Mutating a minibinder against a bacterial KaiB family protein

Target, a circadian clock KaiB family protein: MKYVLRLYITAQSGHSERAVRNLRAICESALAGRYDLEVIDVLEDPNRADQDKVLATPTLIRRLPLPTRRLVGDLSDRARVIAALDIEPDDTRGEGGAK

Starting binder, 85 residues: SAKEVWDALTVPERIEIVNRIVEAYMEGEDKTPEELADEVMEKFGLEDEEFRQFLVELAEVVKENPFANDLLDIFRDHVDSFLAR

Here is the predicted structure of the unmutated complex.
């Protein structure tokens, strides 16, 4: 299962810097080898922000798997981000062994 | 009209407006929706009362749900509903 993620930011914003850092940590811990992340600065690419109907930054969009999921904020609460984006745990911890 | 004002704003300007409101409540600022709307109206030199009311309603939504998982959906629904008036 592969996740396609876009993070819209406003450059040189503390909220944006935290969102990028937090998202990278979440992706490596929960999605290692299962994701493609694109970081987009809305000031440099306003057309893409408009196409994705972005109204605030930082905004995280899960494009795949469908349906599309969206989350606003600096992504500081890992459990909230995983829940909001409906991220399924990788079954590498022996989840099946817990029967 | 509020629609005419919104349509005249660039995408970065729209995001700046929404960000100001979202950040105010995420950071726990003690401003009412009306104070935030007035701040935005003054900053952008805007006078349209319908647009001011749009901002007040948007700020009210944010104040109630600053960390909601579905915040963007709530915002988009509010924007679409208001602009359809």

Binder helix 2 initially runs past target H15, V42, L43, P46, D50 and the loop from L55 to T57. Helix 5 meets target K53, L55, R70 and V72, while binder W6 also rests on target L55. All structures and outcomes here are predictions, and none comes from an assay. Each mutant is compared with the parent, the best design up to that point.

1. Changing I to T at position 15 and L to Q at position 72 is predicted to be neutral. The smaller T15 trades target V42, L55 and A56 for T57, while Q72 leaves target V72 and hydrogen-bonds to the target K53 backbone. New contacts from binder M26 and D73 may offset the lost packing. The parent stays.

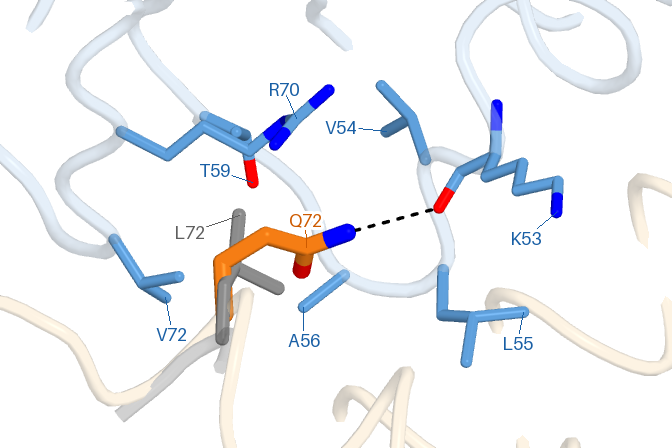
L to Q at position 72 near target K53, R70 and V72, with the old side chain gray, the new one orange and target residues blue. The close-ups each come from a single predicted structure, whose polar contacts are dashed; the discussion ignores those that don't recur across predictions.

2. With E to P at position 23 and R to S at position 76, the modelled interface deteriorates. The mutant cannot be placed reliably and is dropped. Proline may distort helix 2 opposite target H15, and serine is probably too short to replace arginine against target K53 and L55.

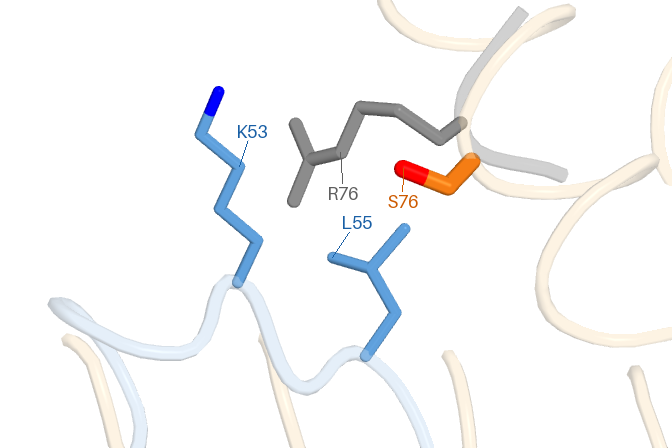
R to S at position 76 near target K53 and L55, with the mutant laid onto the parent's pose.

3. The modelled interface improves with E to D at position 27 and R to L at position 76. D27 keeps the hydrogen bond to target H15. L76 gives up a bond to the target K53 backbone but packs against that residue and L55, plausibly benefiting from removing a positive charge beside the lysine. Both mutations are carried forward.

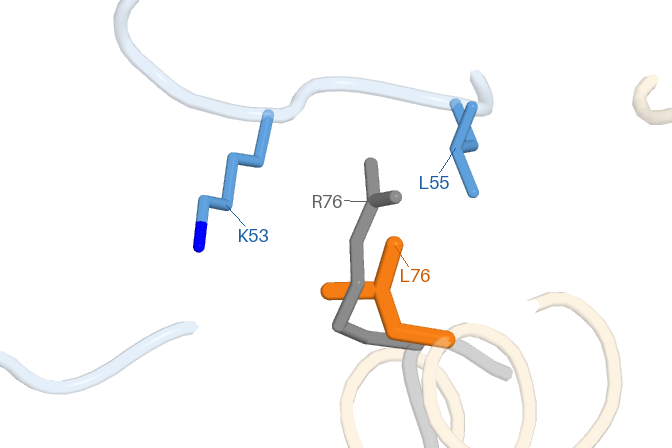
R to L at position 76 beside target K53 and L55.

4. Combining N to Q at position 19 with L to I at position 72 is predicted to be strongly deleterious. Q19 still bonds to target T57 and reaches T10, but loses A56; I72 adds target V72 to its contact with R70. These modest shifts hardly explain so large a decline, and neither mutation is kept.

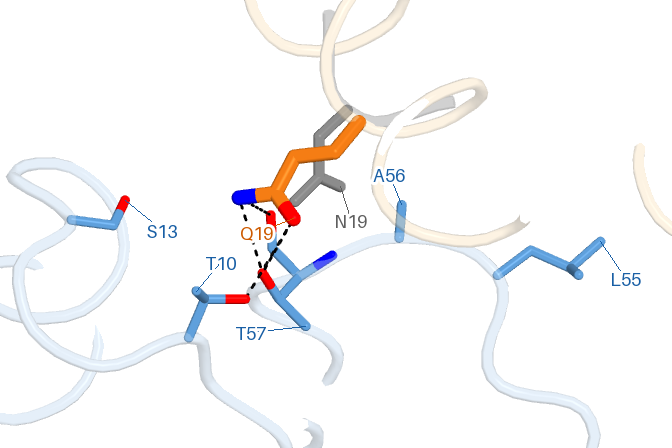
N to Q at position 19 near target T10, A56 and T57.

5. When V to D at position 18 accompanies N to Q at position 19, the modelled interface deteriorates sharply. No dependable binding geometry emerges, and the parent stands. Aspartate would put a charge against hydrophobic target L55, although Q19, shared with the previous mutant, could be responsible too.

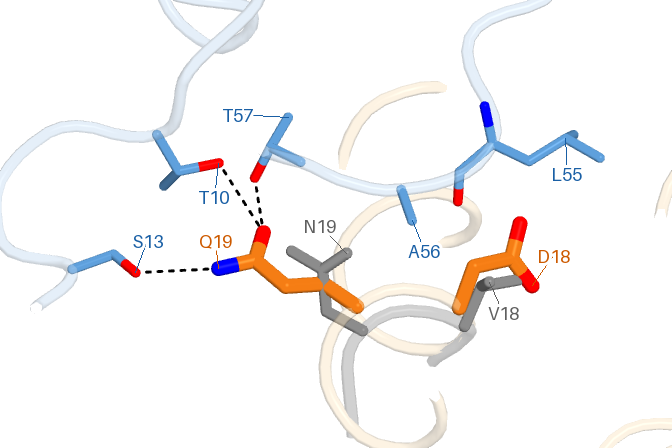
N to Q at position 19 and V to D at position 18 near target L55, A56 and T57.

6. Mutating I to G at position 15 and D to S at position 73 is predicted to be highly deleterious. The placement becomes uncertain, and the mutant is discarded. Binder D73 only grazes target R70, whereas I15 covers target V42, V54, L55 and A56, so glycine, which removes that packing and weakens helices, is the likelier cause.

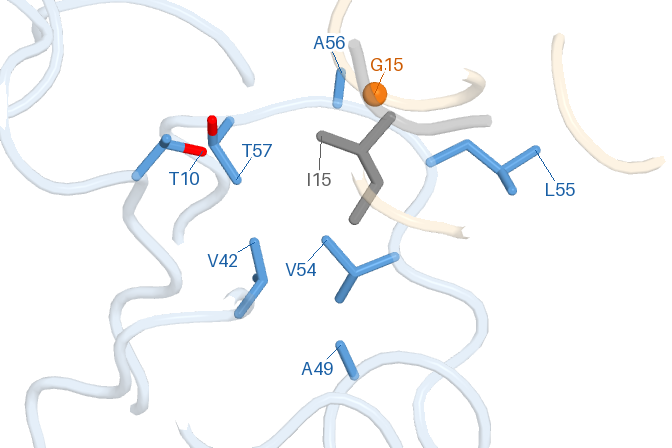
I to G at position 15 among target V42, V54, L55 and A56.

7. With E to S at position 23 and L to R at position 76, the modelled interface deteriorates. The short S23 scarcely reaches target H15. R76 keeps target K53 but loses L55 and approaches R70, where like charges probably repel. The parent is retained.

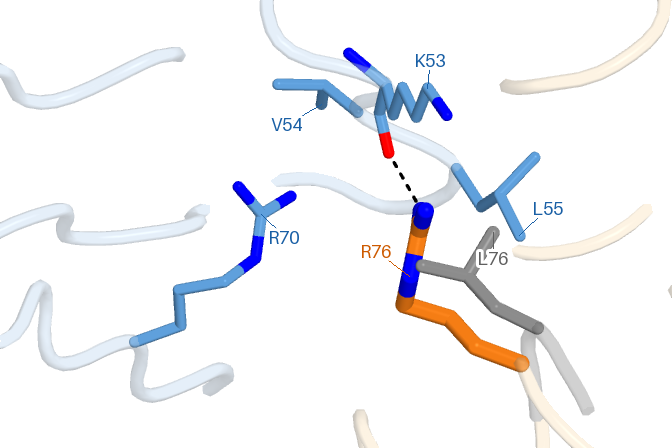
L to R at position 76 near target K53, L55 and R70.

8. The pair N to L at position 19 and L to Y at position 76 is predicted to be severely deleterious. It yields no trustworthy arrangement and is set aside. Leucine's side chain cannot supply asparagine's hydrogen bonds to target T57, and tyrosine may be too bulky beside target K53 and L55.

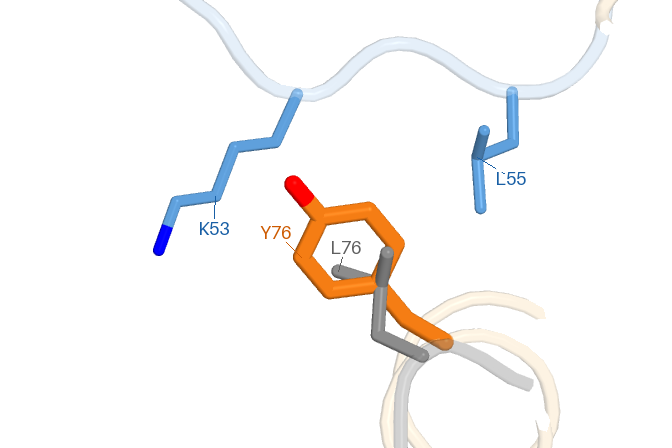
L to Y at position 76 near target K53 and L55, with the mutant superimposed on the parent's pose.

9. After V to L at position 18 and F to L at position 67, the modelled interface deteriorates. L18 still touches target L55, and the binder loop keeps its backbone bond from position 67 to target R80. Binder W6, however, loses target L55, perhaps displaced by the larger L18. The parent is unchanged.

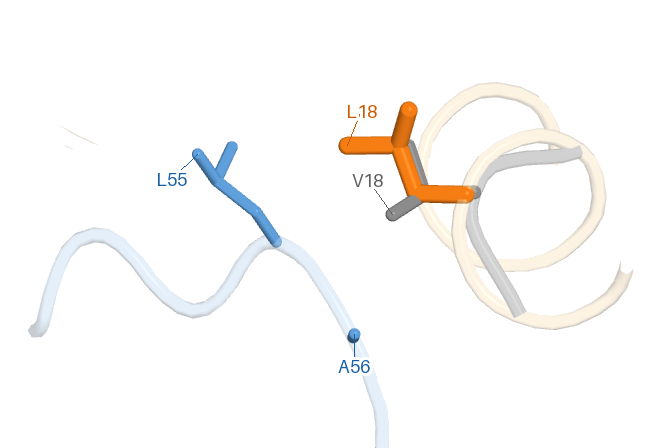
V to L at position 18 beside target L55 and A56.

10. Introducing E to W at position 23 and L to H at position 72 is predicted to be beneficial. W23 keeps target H15 and bonds to the target T57 backbone. H72 adds target V54 and T59 to R70 and bonds to the target L55 backbone. Both rings offer a broad face with a hydrogen-bonding nitrogen, which seems to suit a loop with accessible backbone. This mutant becomes the parent.

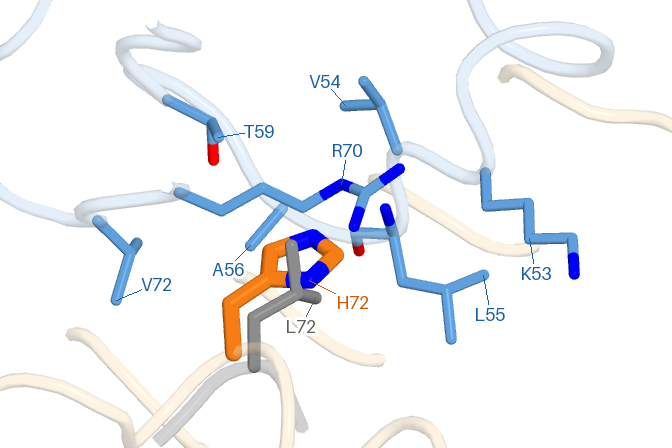
L to H at position 72 among target V54, L55, T59 and R70.

11. With W to E at position 23 and H to Q at position 72, the modelled interface deteriorates. E23 retains only target H15, while Q72 loses target V54 and T59 and moves its backbone bond from target L55 to K53. Flexible polar chains appear to be poor substitutes for the two rings, which are retained.

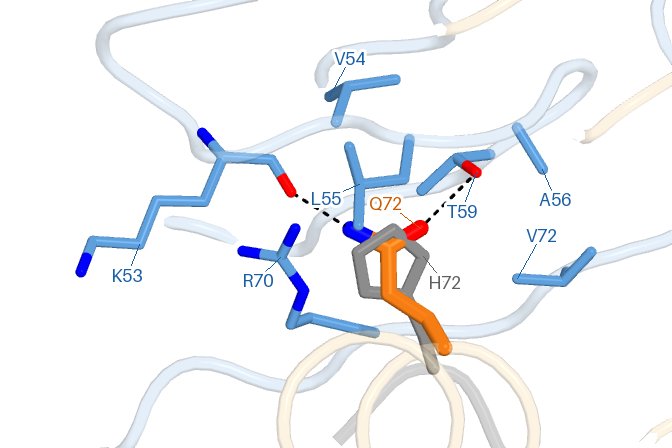
H to Q at position 72 near target K53, L55, R70 and V72.

12. The modelled interface improves with D to E at position 27 and V to I at position 79. E27 preserves the bond to target H15, and I79 merely brushes target L55. Binder H72 gains target V72, but three other packing contacts disappear, so the contacts leave the gain unexplained. Both mutations pass to the new parent.

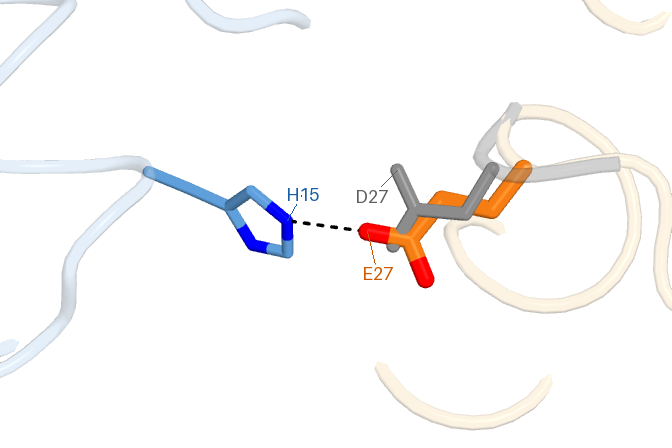
D to E at position 27 beside target H15.

13. Together, V to I at position 62 and F to I at position 75 are predicted to be beneficial. Position 62, in helix 4, has no stable target contact before or after. I75 packs against target L55 where phenylalanine met A56, and binder H72 and L76 also gain packing on that leucine. The smaller side chain may let helix 5 settle around it. Both mutations are kept.

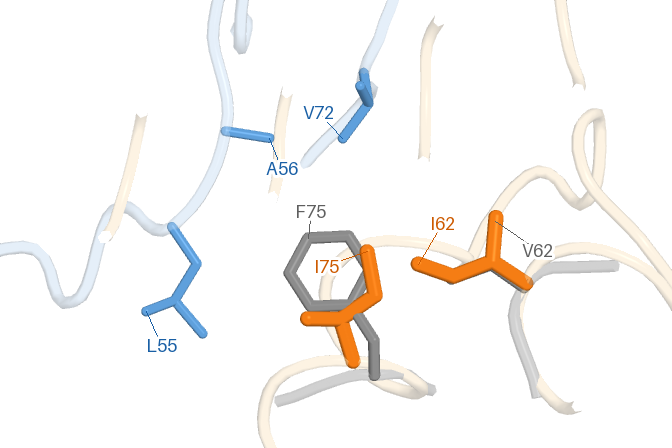
F to I at position 75, with V to I at position 62, and target L55, A56 and V72.

14. Changing W to K at position 23 and F to D at position 67 is predicted to be deleterious. K23 touches only target H15, giving up tryptophan's contacts with target P58, G73 and D74 and its bond to the T57 backbone. D67 keeps the backbone bond to target R80, so the lost ring is the more evident explanation. The parent remains.

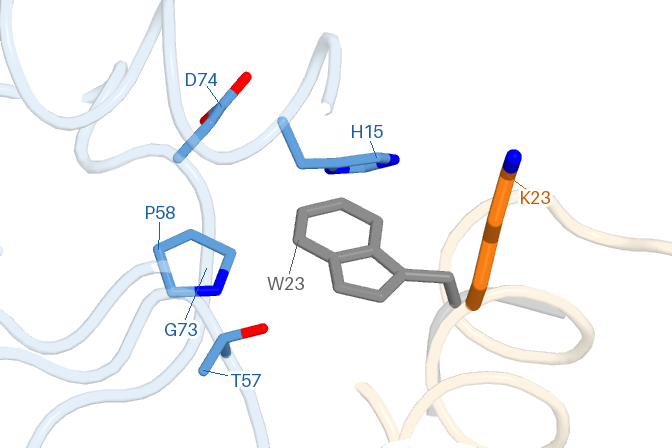
W to K at position 23 near target H15, T57, P58, G73 and D74.

15. With I to W at position 15 and H to W at position 72, the modelled interface deteriorates markedly. The binder finds no convincing position, and the mutant is rejected. Both original residues nestle among several target residues, including V54 and L55, so either tryptophan may simply be too large.

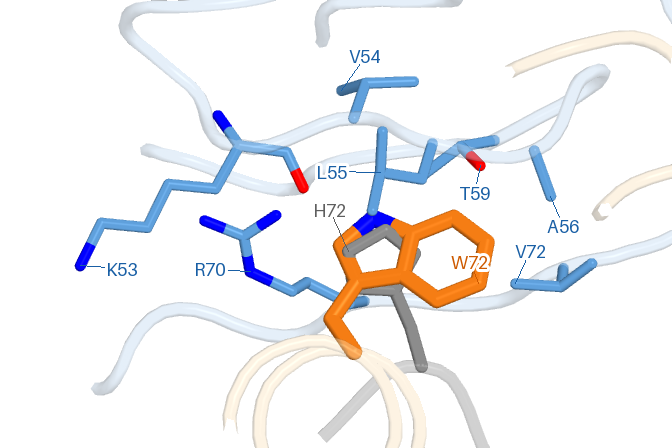
H to W at position 72 among target V54, L55, T59, R70 and V72.

16. The combination of V to T at position 11 and L to E at position 76 is predicted to be neutral. T11 exchanges target P46 for A49 and hydrogen-bonds to D50. E76 loses target K53 but keeps L55, and its negative charge may be tolerable in these basic surroundings. Neither is adopted.

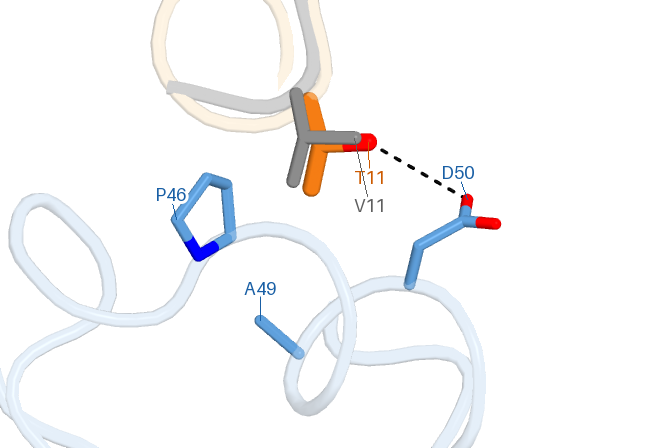
V to T at position 11 near target P46, A49 and D50.

17. The modelled interface deteriorates with E to Y at position 27 and D to Q at position 73. Y27 both bonds to and packs against target H15, while Q73 loses a marginal contact with target R70. The contacts offer little explanation, though removing two acidic residues could matter. The parent is kept.

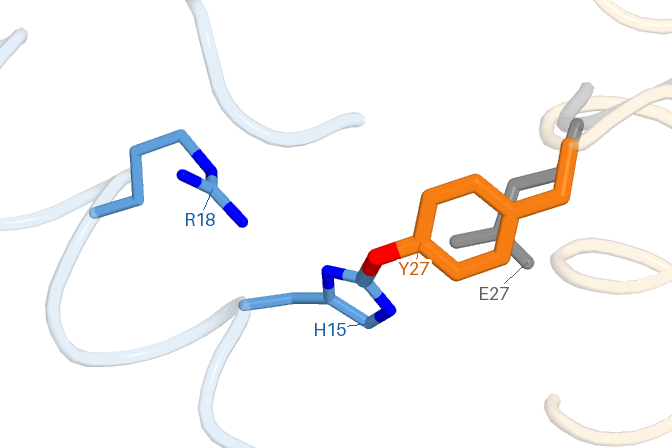
E to Y at position 27 near target H15 and R18.

18. With E to L at position 27 and I to R at position 79, the modelled interface is essentially unchanged. L27 loses the bond to target H15, suggesting that it is dispensable, and R79 still packs against target L55, presumably through its aliphatic stem. The parent stays.

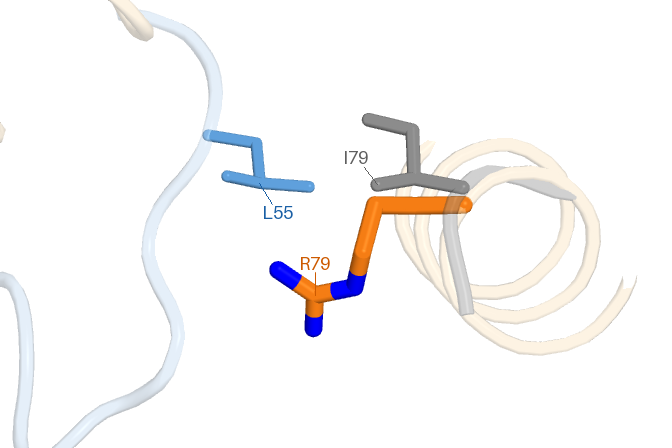
I to R at position 79 beside target L55.

The best design is mutant 13, with a confidently predicted interface that improves greatly on the start: SAKEVWDALTVPERIEIVNRIVWAYMEGEDKTPEELADEVMEKFGLEDEEFRQFLVELAEVIKENPFANDLHDIILDHIDSFLAR

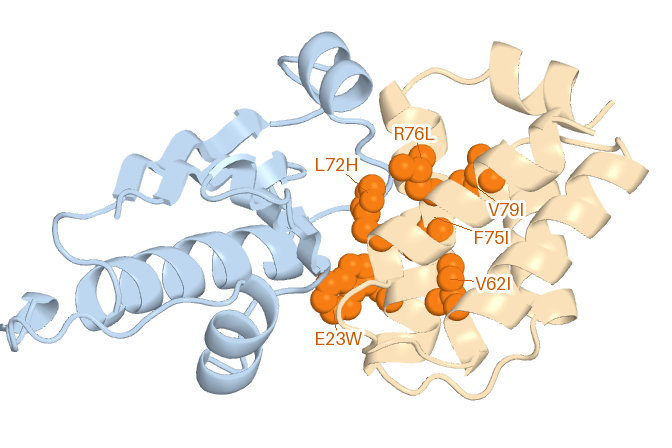
The final complex, with the target pale blue, the binder pale orange and side chains that differ from the start as orange spheres.

The predictions favor a binder that surrounds target L55 with hydrophobic side chains, here W6, I15, V18, I75, L76 and I79, and hydrogen-bonds to the neighboring target backbone. N19 and W23 bond to target T57, and H72 to target L55. Position 19 appears to need a short amide, position 23 a broad aromatic ring and position 72 a compact polar ring. Because mutations come in pairs, these individual preferences remain inferences.

Positions 11, 27 and 79 seem more permissive, and threonine at 15 and glutamate at 76 each appear in a neutral mutant. The predictions argue against replacing N19 or W23, against glycine at 15, tryptophan at 15 or 72, and a charged or larger residue at 18. At position 76 they favor leucine over serine, tyrosine or an arginine that would sit near target K53 and R70.